# Reading an antibody interface on a hydrogenase, side chain by side chain

A lone phenylalanine stood out at this site, the only aromatic residue on a mostly helical surface crowded with glutamates and aspartates. The target was a hydrogenase, or possibly one domain of it, and the binder was an antibody Fv. No binding was measured; every structure and effect described here came from a computational prediction.

Target sequence: MAEYVKKIGVIAYIRKEAKEAQSAFEELGGESGIIAEAYEDLASELEDFPAAEVAPVRHGRWEEADWVEPDYSGFELIRTPKAAWRCSRCCNCFKKELLWKDNYCPNCGARMDGAE

Starting Fv: VH: EVQLQESGPSLVKPSQTLSLTCSVTGDSVATKEWSWIRKFPGNKLEYMGYIDYDADTFYHPSLKSRISITRDTSKNQHYLQLSSVTTEDTATYYCANLHRPYWGEGTLVTVSA VL: DIVLTQSPATLSVTPGDSVSLSCRASQSILPGLHWYQQKSHESPRLLIKYASTLLSGIPSRFSGSGSGTDFTLSINSVETEDFGMYFCQQRFSKLKTFGGGTKLEIK

The predicted pose of the binder on its target:
Amino acid sequence: MAEYVKKIGVIAYIRKEAKEAQSAFEELGGESGIIAEAYEDLASELEDFPAAEVAPVRHGRWEEADWVEPDYSGFELIRTPKAAWRCSRCCNCFKKELLWKDNYCPNCGARMDGAE
Amino acid sequence: EVQLQESGPSLVKPSQTLSLTCSVTGDSVATKEWSWIRKFPGNKLEYMGYIDYDADTFYHPSLKSRISITRDTSKNQHYLQLSSVTTEDTATYYCANLHRPYWGEGTLVTVSA
Amino acid sequence: DIVLTQSPATLSVTPGDSVSLSCRASQSILPGLHWYQQKSHESPRLLIKYASTLLSGIPSRFSGSGSGTDFTLSINSVETEDFGMYFCQQRFSKLKTFGGGTKLEIK
């Protein structure tokens, strides 16, 4: 299973460690800035490192709704009470017989666990 | 794509202040270290100084009394000011990030009476 | 202050020649030396960092060596696009001093 980190956070960590290491070196009498230079170069290389295409997890819940569809004539709407699940995030509706309260919304991809 | 563009007057009179702007697109001025370098007639390069991501500065000791490097993160720009210029300050001025690296195209500033 | 002395000041060669450019530091700078190329009307281009590390996109005919005080940029089989100025820069101190340059020109 792949693990992911926020690149901005890793870069900030590298820069913090660089300042601490450079300061420790200077406290021992070091006169060079090369530690900070090397770490900043590393941070710059990481910025160029390809990022994975990921999205933040979005959360939603299934809400009971009526299913609405046109009749065969196309001039009237047929409303079937409580025949659909609606995603709380994107508002898309799905017929209950075609959706088993999936863990993710088929339309927007939200995780249907009610968390937020 | 990161682009750096120097701008400012191309002619400055002696004793005046040389002021240049570096406009950055494609990267954040607030999160990087930005340097100024100049090239004299005769192809000699001089490192002038930097401003870092904490807004701390470093200046060439021979310029320290006359130089200021600042930034405006809301405009995504950083600036060079060099006061009390003489004809010896005639040069092509570059802004750069030396760690990526990125360099601006350079702007020639002539100091002449 | 760290002084970088580049030699020769000018190097005249024919395409296909192999050349070496020298940069000597007034004190040890460890491997904290970078090499730049600057052609007419262009900004400096970083070729080599930390004495020997070739940047991505730089032709493999460029190489760097040295540590301490003596550093060399080598170009194996110079091409016509290689003519221009070459500068070393030290990154050992915050004052990122440049050398005086070597002009590589066509004979």
């Amino acid at each position: 299973m792949a693990e992911y980190v926020k690149k901005i956070g890793v870069i900030a960590y590298i820069r913090k460690e660089a300042k601490e290491a450079q300061s420790a070196f200077e406290e021992l009498g070091g006169e060079s800035g090369i530690i900070a230079e090397a770490y900043e170069d590393l941070a710059s290389e990481l910025e160029d490192f390809p990022a994975a295409e990921v999205a933040p997890v979005r959360h939603g819940r299934w809400e009971e709704a009526d299913w609405v569809e046109p009749d065969y004539s196309g001039f009237e709407l047929i409303r079937t009470p409580k025949a659909a699940w609606r995603c709380s995030r994107c508002c898309n509706c799905f017929k209950k017989e075609l959706l088993w309260k999936d863990n993710y919304c088929p339309n927007c991809g939200a995780r249907m666990d009610g968390a937020e | 794509e990161v682009q750096l563009q120097e701008s400012g007057p191309s002619l400055v009179k002696p004793s005046q202040t040389l002021s240049l702007t570096c406009s950055v697109t494609g990267d954040s001025v607030a999160t990087k270290e930005w340097s100024w370098i100049r090239k004299f007639p005769g192809n000699k390069l001089e490192y002038m100084g930097y401003i870092d991501y904490d807004a701390d500065t470093f200046y060439h000791p021979s310029l320290k009394s006359r130089i200021s490097i600042t930034r405006d993160t809301s405009k995504n720009q950083h600036y060079l000011q060099l006061s009390s210029v003489t004809t010896e300050d005639t040069a092509t001025y570059y802004c750069a990030n030396l760690h990526r690296p990125y360099w601006g195209e350079g702007t020639l500033v002539t100091v002449s009476a | 202050d760290i002084v970088l002395t580049q030699s020769p000041a000018t190097l005249s060669v024919t395409p296909g020649d192999s050349v070496s450019l020298s940069c000597r530091a007034s004190q040890s700078i460890l491997p904290g030396l970078h090499w730049y190329q600057q052609k007419s009307h262009e900004s400096p281009r970083l070729l080599i960092k930390y004495a020997s590390t070739l940047l991505s996109g730089i032709p493999s005919r460029f190489s760097g060596s040295g540590s301490g005080t003596d550093f060399t940029l080598s170009i194996n089989s110079v091409e016509t696009e290689d003519f221009g100025m070459y500068f070393c820069q030290q990154r050992f101190s915050k004052l990122k001093t440049f050398g005086g340059g070597t002009k590589l020109e066509i004979k």

H: and L: mark the binder's heavy and light chains, and residues without a prefix belong to the target. Numbering is sequential along each chain. Each mutant was built on, and compared with, the best design up to that point, which I call the reference.

## The heavy-chain loops CDR-H3 and CDR-H2

The first replacement was H:P101N in CDR-H3. The starting Fv had no reliable pose, so the proline had no contacts that could be assigned. Relative to that start, predicted affinity was raised, and the mutant became the reference. The asparagine made no lasting contact with the target, so any benefit was probably indirect: removing proline's backbone constraint may have let the loop position its other side chains better.

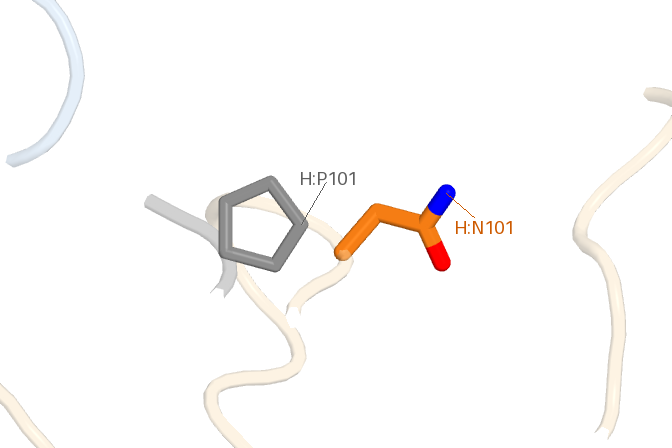
H:P101N with no target residue near enough to draw; in the close-ups, old side chains are gray, new ones orange and target residues blue. Dashes in these pictures mark polar contacts in a single prediction; the text follows the consensus of the predictions, so the two can differ.

H:Y53L/H:D56N changed CDR-H2, where the tyrosine lay against R15, K19 and E40 and hydrogen-bonded to E40, while the aspartate only grazed K19. Together, the replacements decreased the modelled affinity. The mutant had no trustworthy pose to inspect. The tyrosine had more to lose, but this pair alone could not assign the blame.

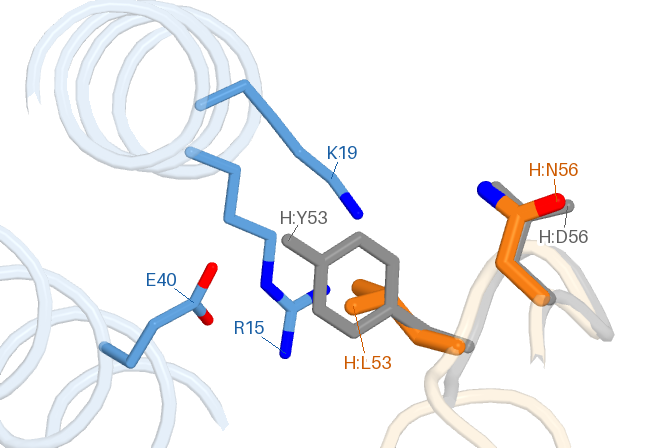
H:Y53L/H:D56N overlaid on the earlier design's pose, with R15, K19 and E40.

H:Y53F removed only the hydroxyl from that tyrosine, the group suited to bonding with E40. Under this replacement, predicted affinity moved downward. Again the binder found no convincing pose, which suggested that a bare ring was not enough among these charged residues.

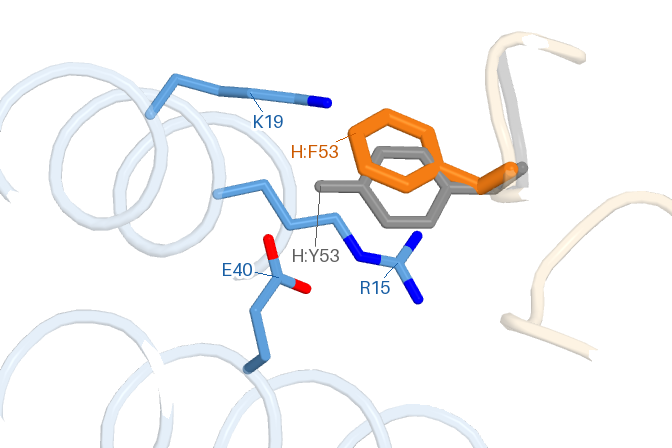
H:Y53F overlaid on the earlier design's pose, beside R15, K19 and E40.

H:D56L/H:Y102R replaced the aspartate that brushed K19 and a CDR-H3 tyrosine that hydrogen-bonded to D48. The pair appeared inconsequential for predicted binding, and the reference stayed. The leucine still only skimmed K19, and the arginine found no stable partner. Unless their effects cancelled, neither position was contributing much.

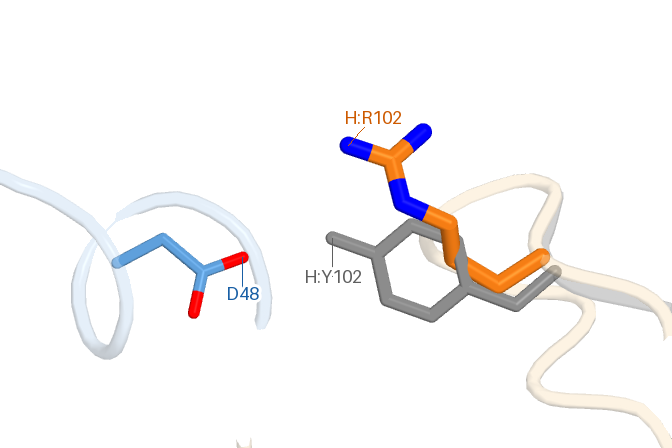
The H:Y102R replacement, shown with D48.

H:H99D altered a CDR-H3 histidine that rested on E40 and D41 and hydrogen-bonded to D41. Its binding outlook was computed to be strongly negative. No dependable pose remained. The likely reason was electrostatic, since a side chain able to donate a hydrogen bond had given way to a carboxylate facing the target's own carboxylates.

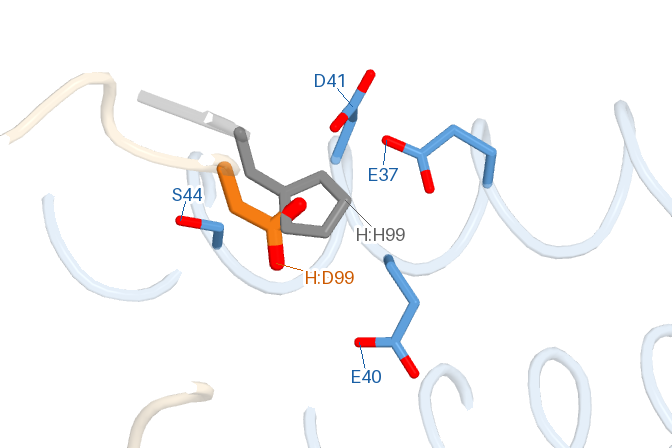
H:H99D among E37, E40, D41 and S44.

## CDR-L1 and the patch around I34

Consider L:P31Y, at a proline whose contact was with I34. Predicted affinity rose relative to the reference, and the replacement was carried forward. The tyrosine kept the I34 contact, extended across E31 and hydrogen-bonded to it, while H:T31 came to rest on E47. Tyrosine plausibly suited this spot because it offered a ring to the hydrophobic residue and a donor to the neighboring acid.

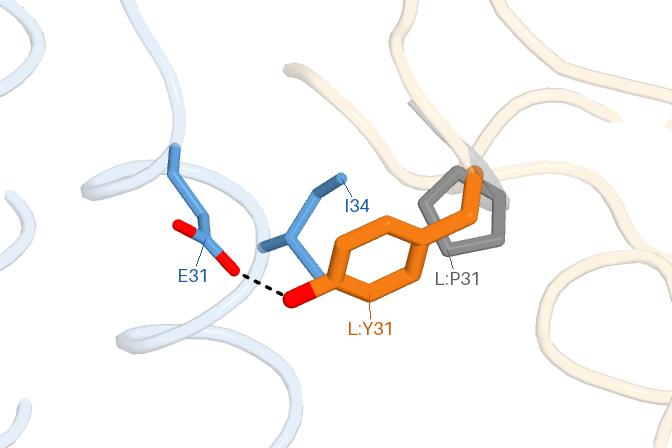
L:P31Y next to E31 and I34.

## The heavy chain along the helix from E40 to D48

H:R100K exchanged an arginine that lay along S44 and E45 and formed a salt bridge with D48. This change decreased the expected affinity. The lysine preserved those contacts and even added a salt bridge with E45, although H:K32 lost touch with S44. The contacts did not readily explain the drop; arginine's broad, flat guanidinium may simply have fitted better.

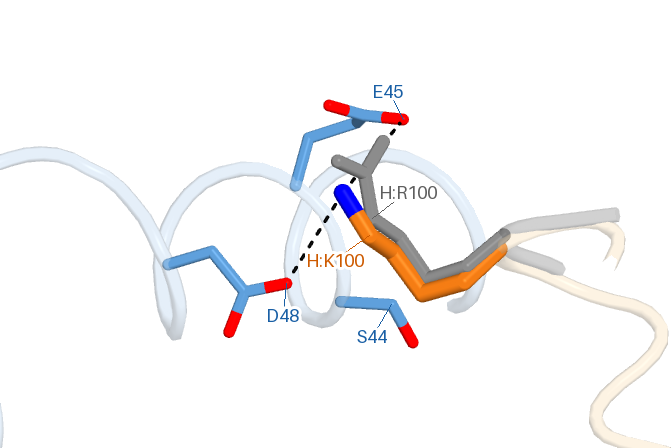
H:R100K with S44, E45 and D48.

H:Y53R returned to the CDR-H2 tyrosine, which in this reference touched R15 and E40 and hydrogen-bonded to the latter. Under this replacement, modelled affinity fell. The arginine did form a salt bridge with E40, but it also brought positive charge up against R15, and H:T31 slipped off E47. Repulsion may have offset the new pairing at a spot bordered by both kinds of charge.

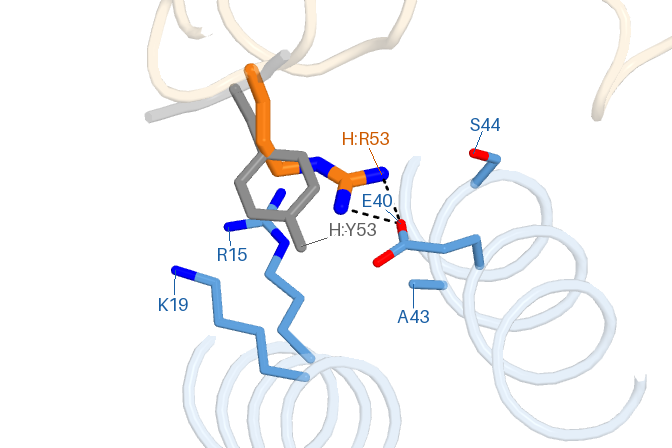
H:Y53R with nearby target residues, including R15, K19 and E40.

H:E33R reversed the charge of a CDR-H1 glutamate that had no consistent target contact. It appeared beneficial to predicted binding and joined the reference. The arginine settled against E40 in a salt bridge, and H:H99 gained contact with E37. There were costs, as H:Y53 let go of E40 and H:D52 ended up near that like charge. Turning an idle acid into a partner for E40 presumably outweighed them.

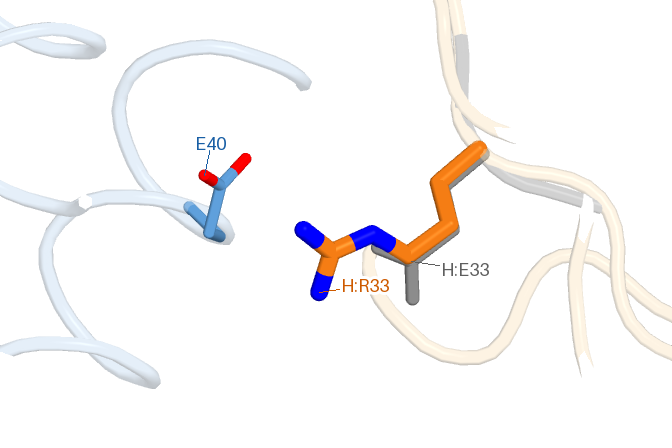
H:E33R beside E40.

## The light-chain loops CDR-L2 and CDR-L1

L:T53Q changed a CDR-L2 threonine that did not regularly touch the target. The computed binding outlook was neutral, so the reference was unchanged. The longer glutamine found no partner either, as would be expected for a position outside the interface.

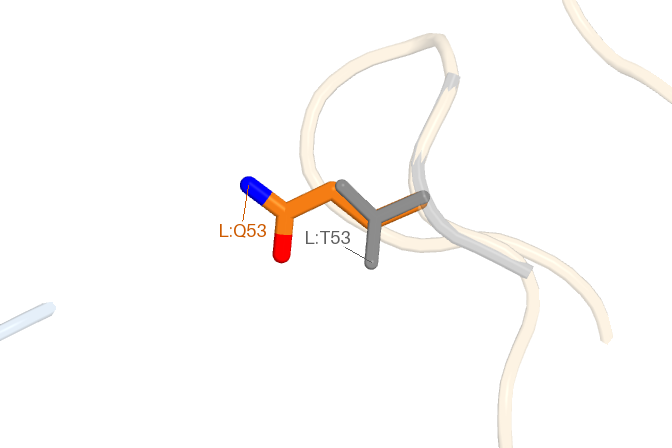
L:T53Q, with no target residue close enough to be drawn.

Next came L:Y31D, replacing the tyrosine that covered E31 and I34 and hydrogen-bonded to E31. Against the reference, predicted affinity was lowered. The aspartate hardly reached I34 and no longer engaged E31. L:Y50 also lost its packing against A38, though H:Y53 recovered its bond to E40. Like the original proline, aspartate probably lacked the reach and the donor group that tyrosine supplied.

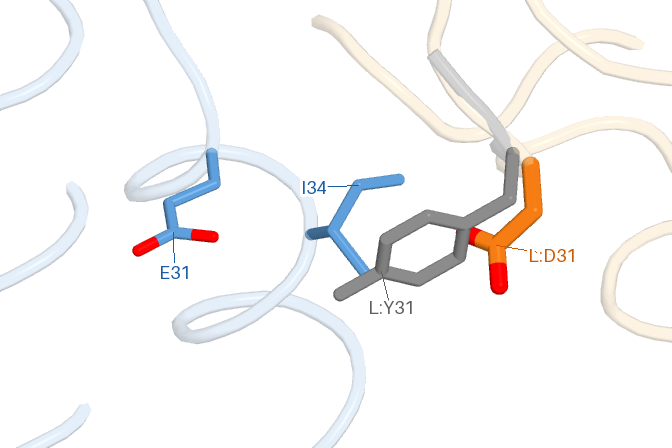
L:Y31D with E31 and I34.

## Around D48, D41 and R15

H:K32Y/H:N97R replaced a lysine that touched S44 and E47 and paired with D48, along with an asparagine that had no persistent contact. The combination decreased the modelled affinity. The tyrosine lay against S44, E47 and D48 and hydrogen-bonded to D48, while the new arginine formed a salt bridge to D48. Elsewhere, H:R100 gained a bridge to E45 but left S44, H:H99 traded E37 for S44, and L:Y50 lost E37. The bulkier pair may have displaced its neighbors, but neither replacement was tested alone.

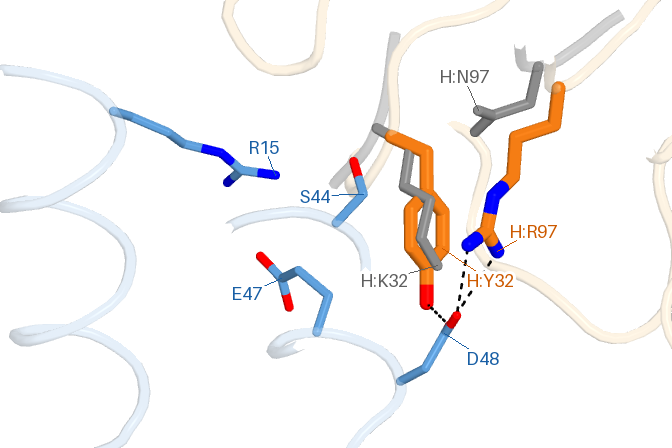
H:K32Y/H:N97R near R15, S44, E47 and D48.

H:R100Y/L:Y50F involved both chains. The arginine had contacted S44 and E45 and paired with D48; the tyrosine had covered I34, E37 and A38, hydrogen-bonding to D41 and the A38 backbone. Under these replacements, predicted affinity dropped sharply.

H:Y100 hydrogen-bonded to D48 and to the backbone of S44 and D48, but could not form a salt bridge. L:F50 kept its packing without the hydrogen bonds. Meanwhile H:R33 came close to the like-charged K19, H:D52 paired with K19, and H:Y53 bonded to E40. The loss of H:R100's guanidinium, L:Y50's hydroxyl or both could have been responsible.

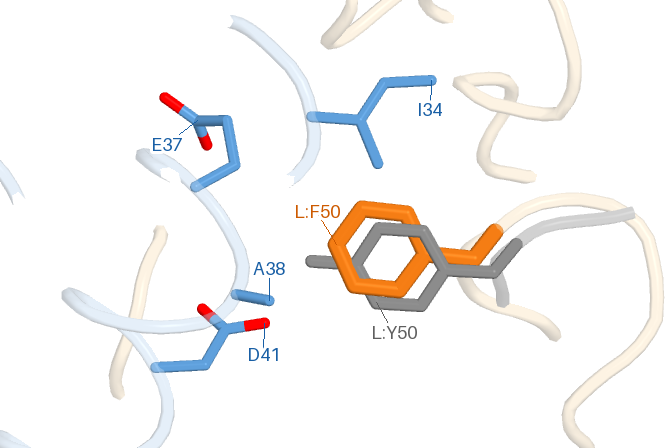
The L:Y50F replacement with I34, E37, A38 and D41.

H:T31N changed a threonine that leaned on E47 and used its backbone to hydrogen-bond to R15. It appeared to make no real difference to predicted binding and was not kept. Asparagine made the same contacts, which made sense given that a backbone bond does not need a particular side chain.

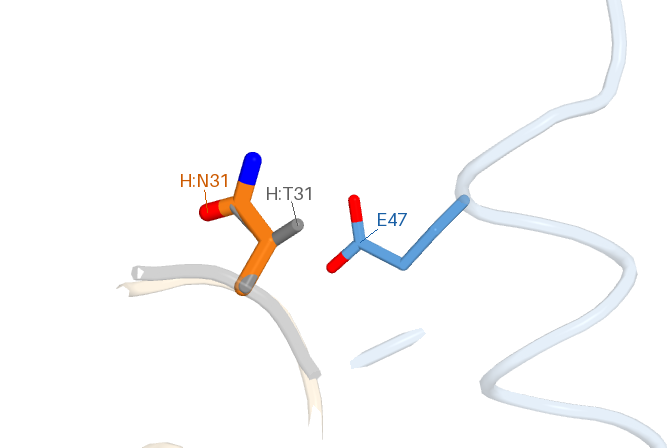
H:T31N beside E47.

H:Y53L was then tried alone, on a reference whose tyrosine rested on R15 and K19 without bonding to E40. The modelled binding outlook was negative. Leucine held on to R15 but lost K19. With phenylalanine and arginine also faring worse, the position seemed to favor tyrosine's whole combination of a broad ring, a polar tip and no charge.

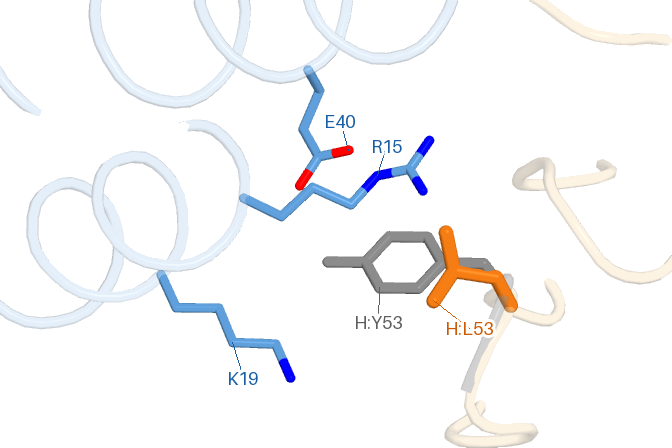
H:Y53L with R15, K19 and E40.

## CDR-L3 and the surface around F25 and E37

Consider L:R91Q/L:S93H, where the arginine lay against E37 in a salt bridge and the serine touched F25. Expected affinity was lower than for the reference. Glutamine reached E37 with a neutral hydrogen bond, and histidine stayed on F25. Although H:R33 picked up a salt bridge to E37, both H:H99 and L:Y50 lost contact with that residue, and L:Y50 lost its A38 backbone bond. The missing charge at L:91 was a plausible cause, though the histidine could have contributed.

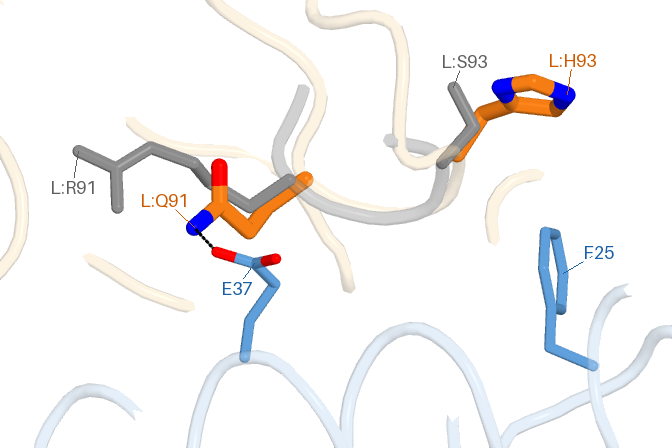
L:R91Q/L:S93H with F25 and E37.

L:G32S/L:R91Y replaced a CDR-L1 glycine that just brushed I34, along with the same arginine paired with E37. This combination greatly decreased the predicted affinity. The serine pressed against I34, while the tyrosine engaged D41 through a hydrogen bond and left E37.

H:R33 again bridged to E37 and H:Y53 regained E40, but L:Y31 lost its bond to E31, H:H99 left E37 and H:K32 left S44. Both mutants lacking L:R91 had now fared worse, which pointed toward its salt bridge without isolating it. Crowding from the serine was also possible.

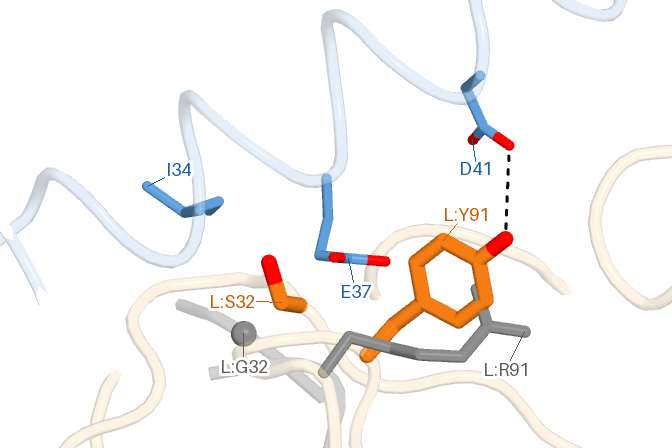
L:G32S/L:R91Y near I34, E37 and D41.

H:K32H/L:F92L changed the lysine that touched S44 and E47 and paired with D48, and a phenylalanine that sat against F25, G30 and I34. Under this pair, modelled affinity moved upward, and the mutant became the reference. Histidine kept S44 and E47 and met D48 with a hydrogen bond. Leucine stayed on F25 and I34 while contacting G33 instead of G30, and H:Y53 recovered its packing and hydrogen bond with E40. Leucine may have fitted the hydrophobic patch more snugly, but the credit could not be divided between the replacements.

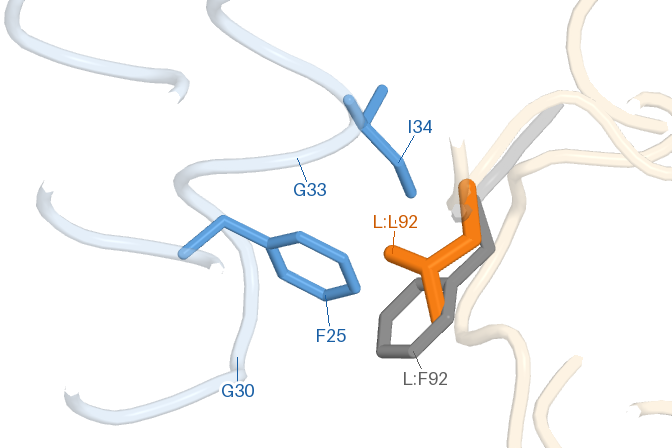
The L:F92L replacement among F25, G30, G33 and I34.

## What the predictions favored on this surface

That mutant was the best design overall, carrying H:K32H/H:E33R/H:P101N and L:P31Y/L:F92L. It had a confidently modelled interface and was predicted to bind far better than the starting Fv.

Its sequence: VH: EVQLQESGPSLVKPSQTLSLTCSVTGDSVATHRWSWIRKFPGNKLEYMGYIDYDADTFYHPSLKSRISITRDTSKNQHYLQLSSVTTEDTATYYCANLHRNYWGEGTLVTVSA VL: DIVLTQSPATLSVTPGDSVSLSCRASQSILYGLHWYQQKSHESPRLLIKYASTLLSGIPSRFSGSGSGTDFTLSINSVETEDFGMYFCQQRLSKLKTFGGGTKLEIK

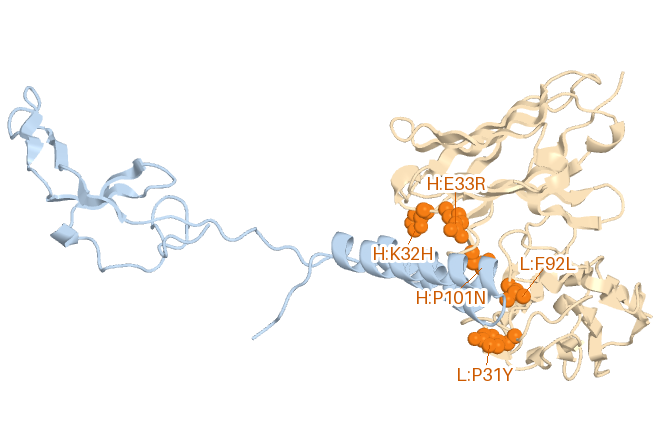
The whole final complex, with the target pale blue, the binder pale orange and side chains that differ from the start as orange spheres.

Along the acidic helix, the predictions favored well-placed positive charges and hydrogen-bond donors: arginine at H:33 for E40, histidine at H:99 for D41, and arginine over lysine or, less certainly, tyrosine at H:100 for D48. Paired replacements also supported L:R91 at E37, L:Y50 at D41 and H:H32 at D48. L:K94 and L:K96 formed further salt bridges to E26 and E37, though neither was tested.

Where the surface was mixed, tyrosine was preferred, at L:31 over E31 and I34 and at H:53 among R15, K19 and E40. The hydrophobic patch of F25 and I34 accommodated leucine at L:92. Away from direct contact, asparagine was favored over proline at H:101, while H:31 and L:53 tolerated the polar alternatives tried.

The predictions argued against acids at H:99 or L:31, positive charge at H:53 beside R15, and stripping the hydroxyl or ring from that tyrosine. They also cautioned against adding salt bridges for their own sake, since several mutants gained one and still fared worse as neighboring contacts slipped.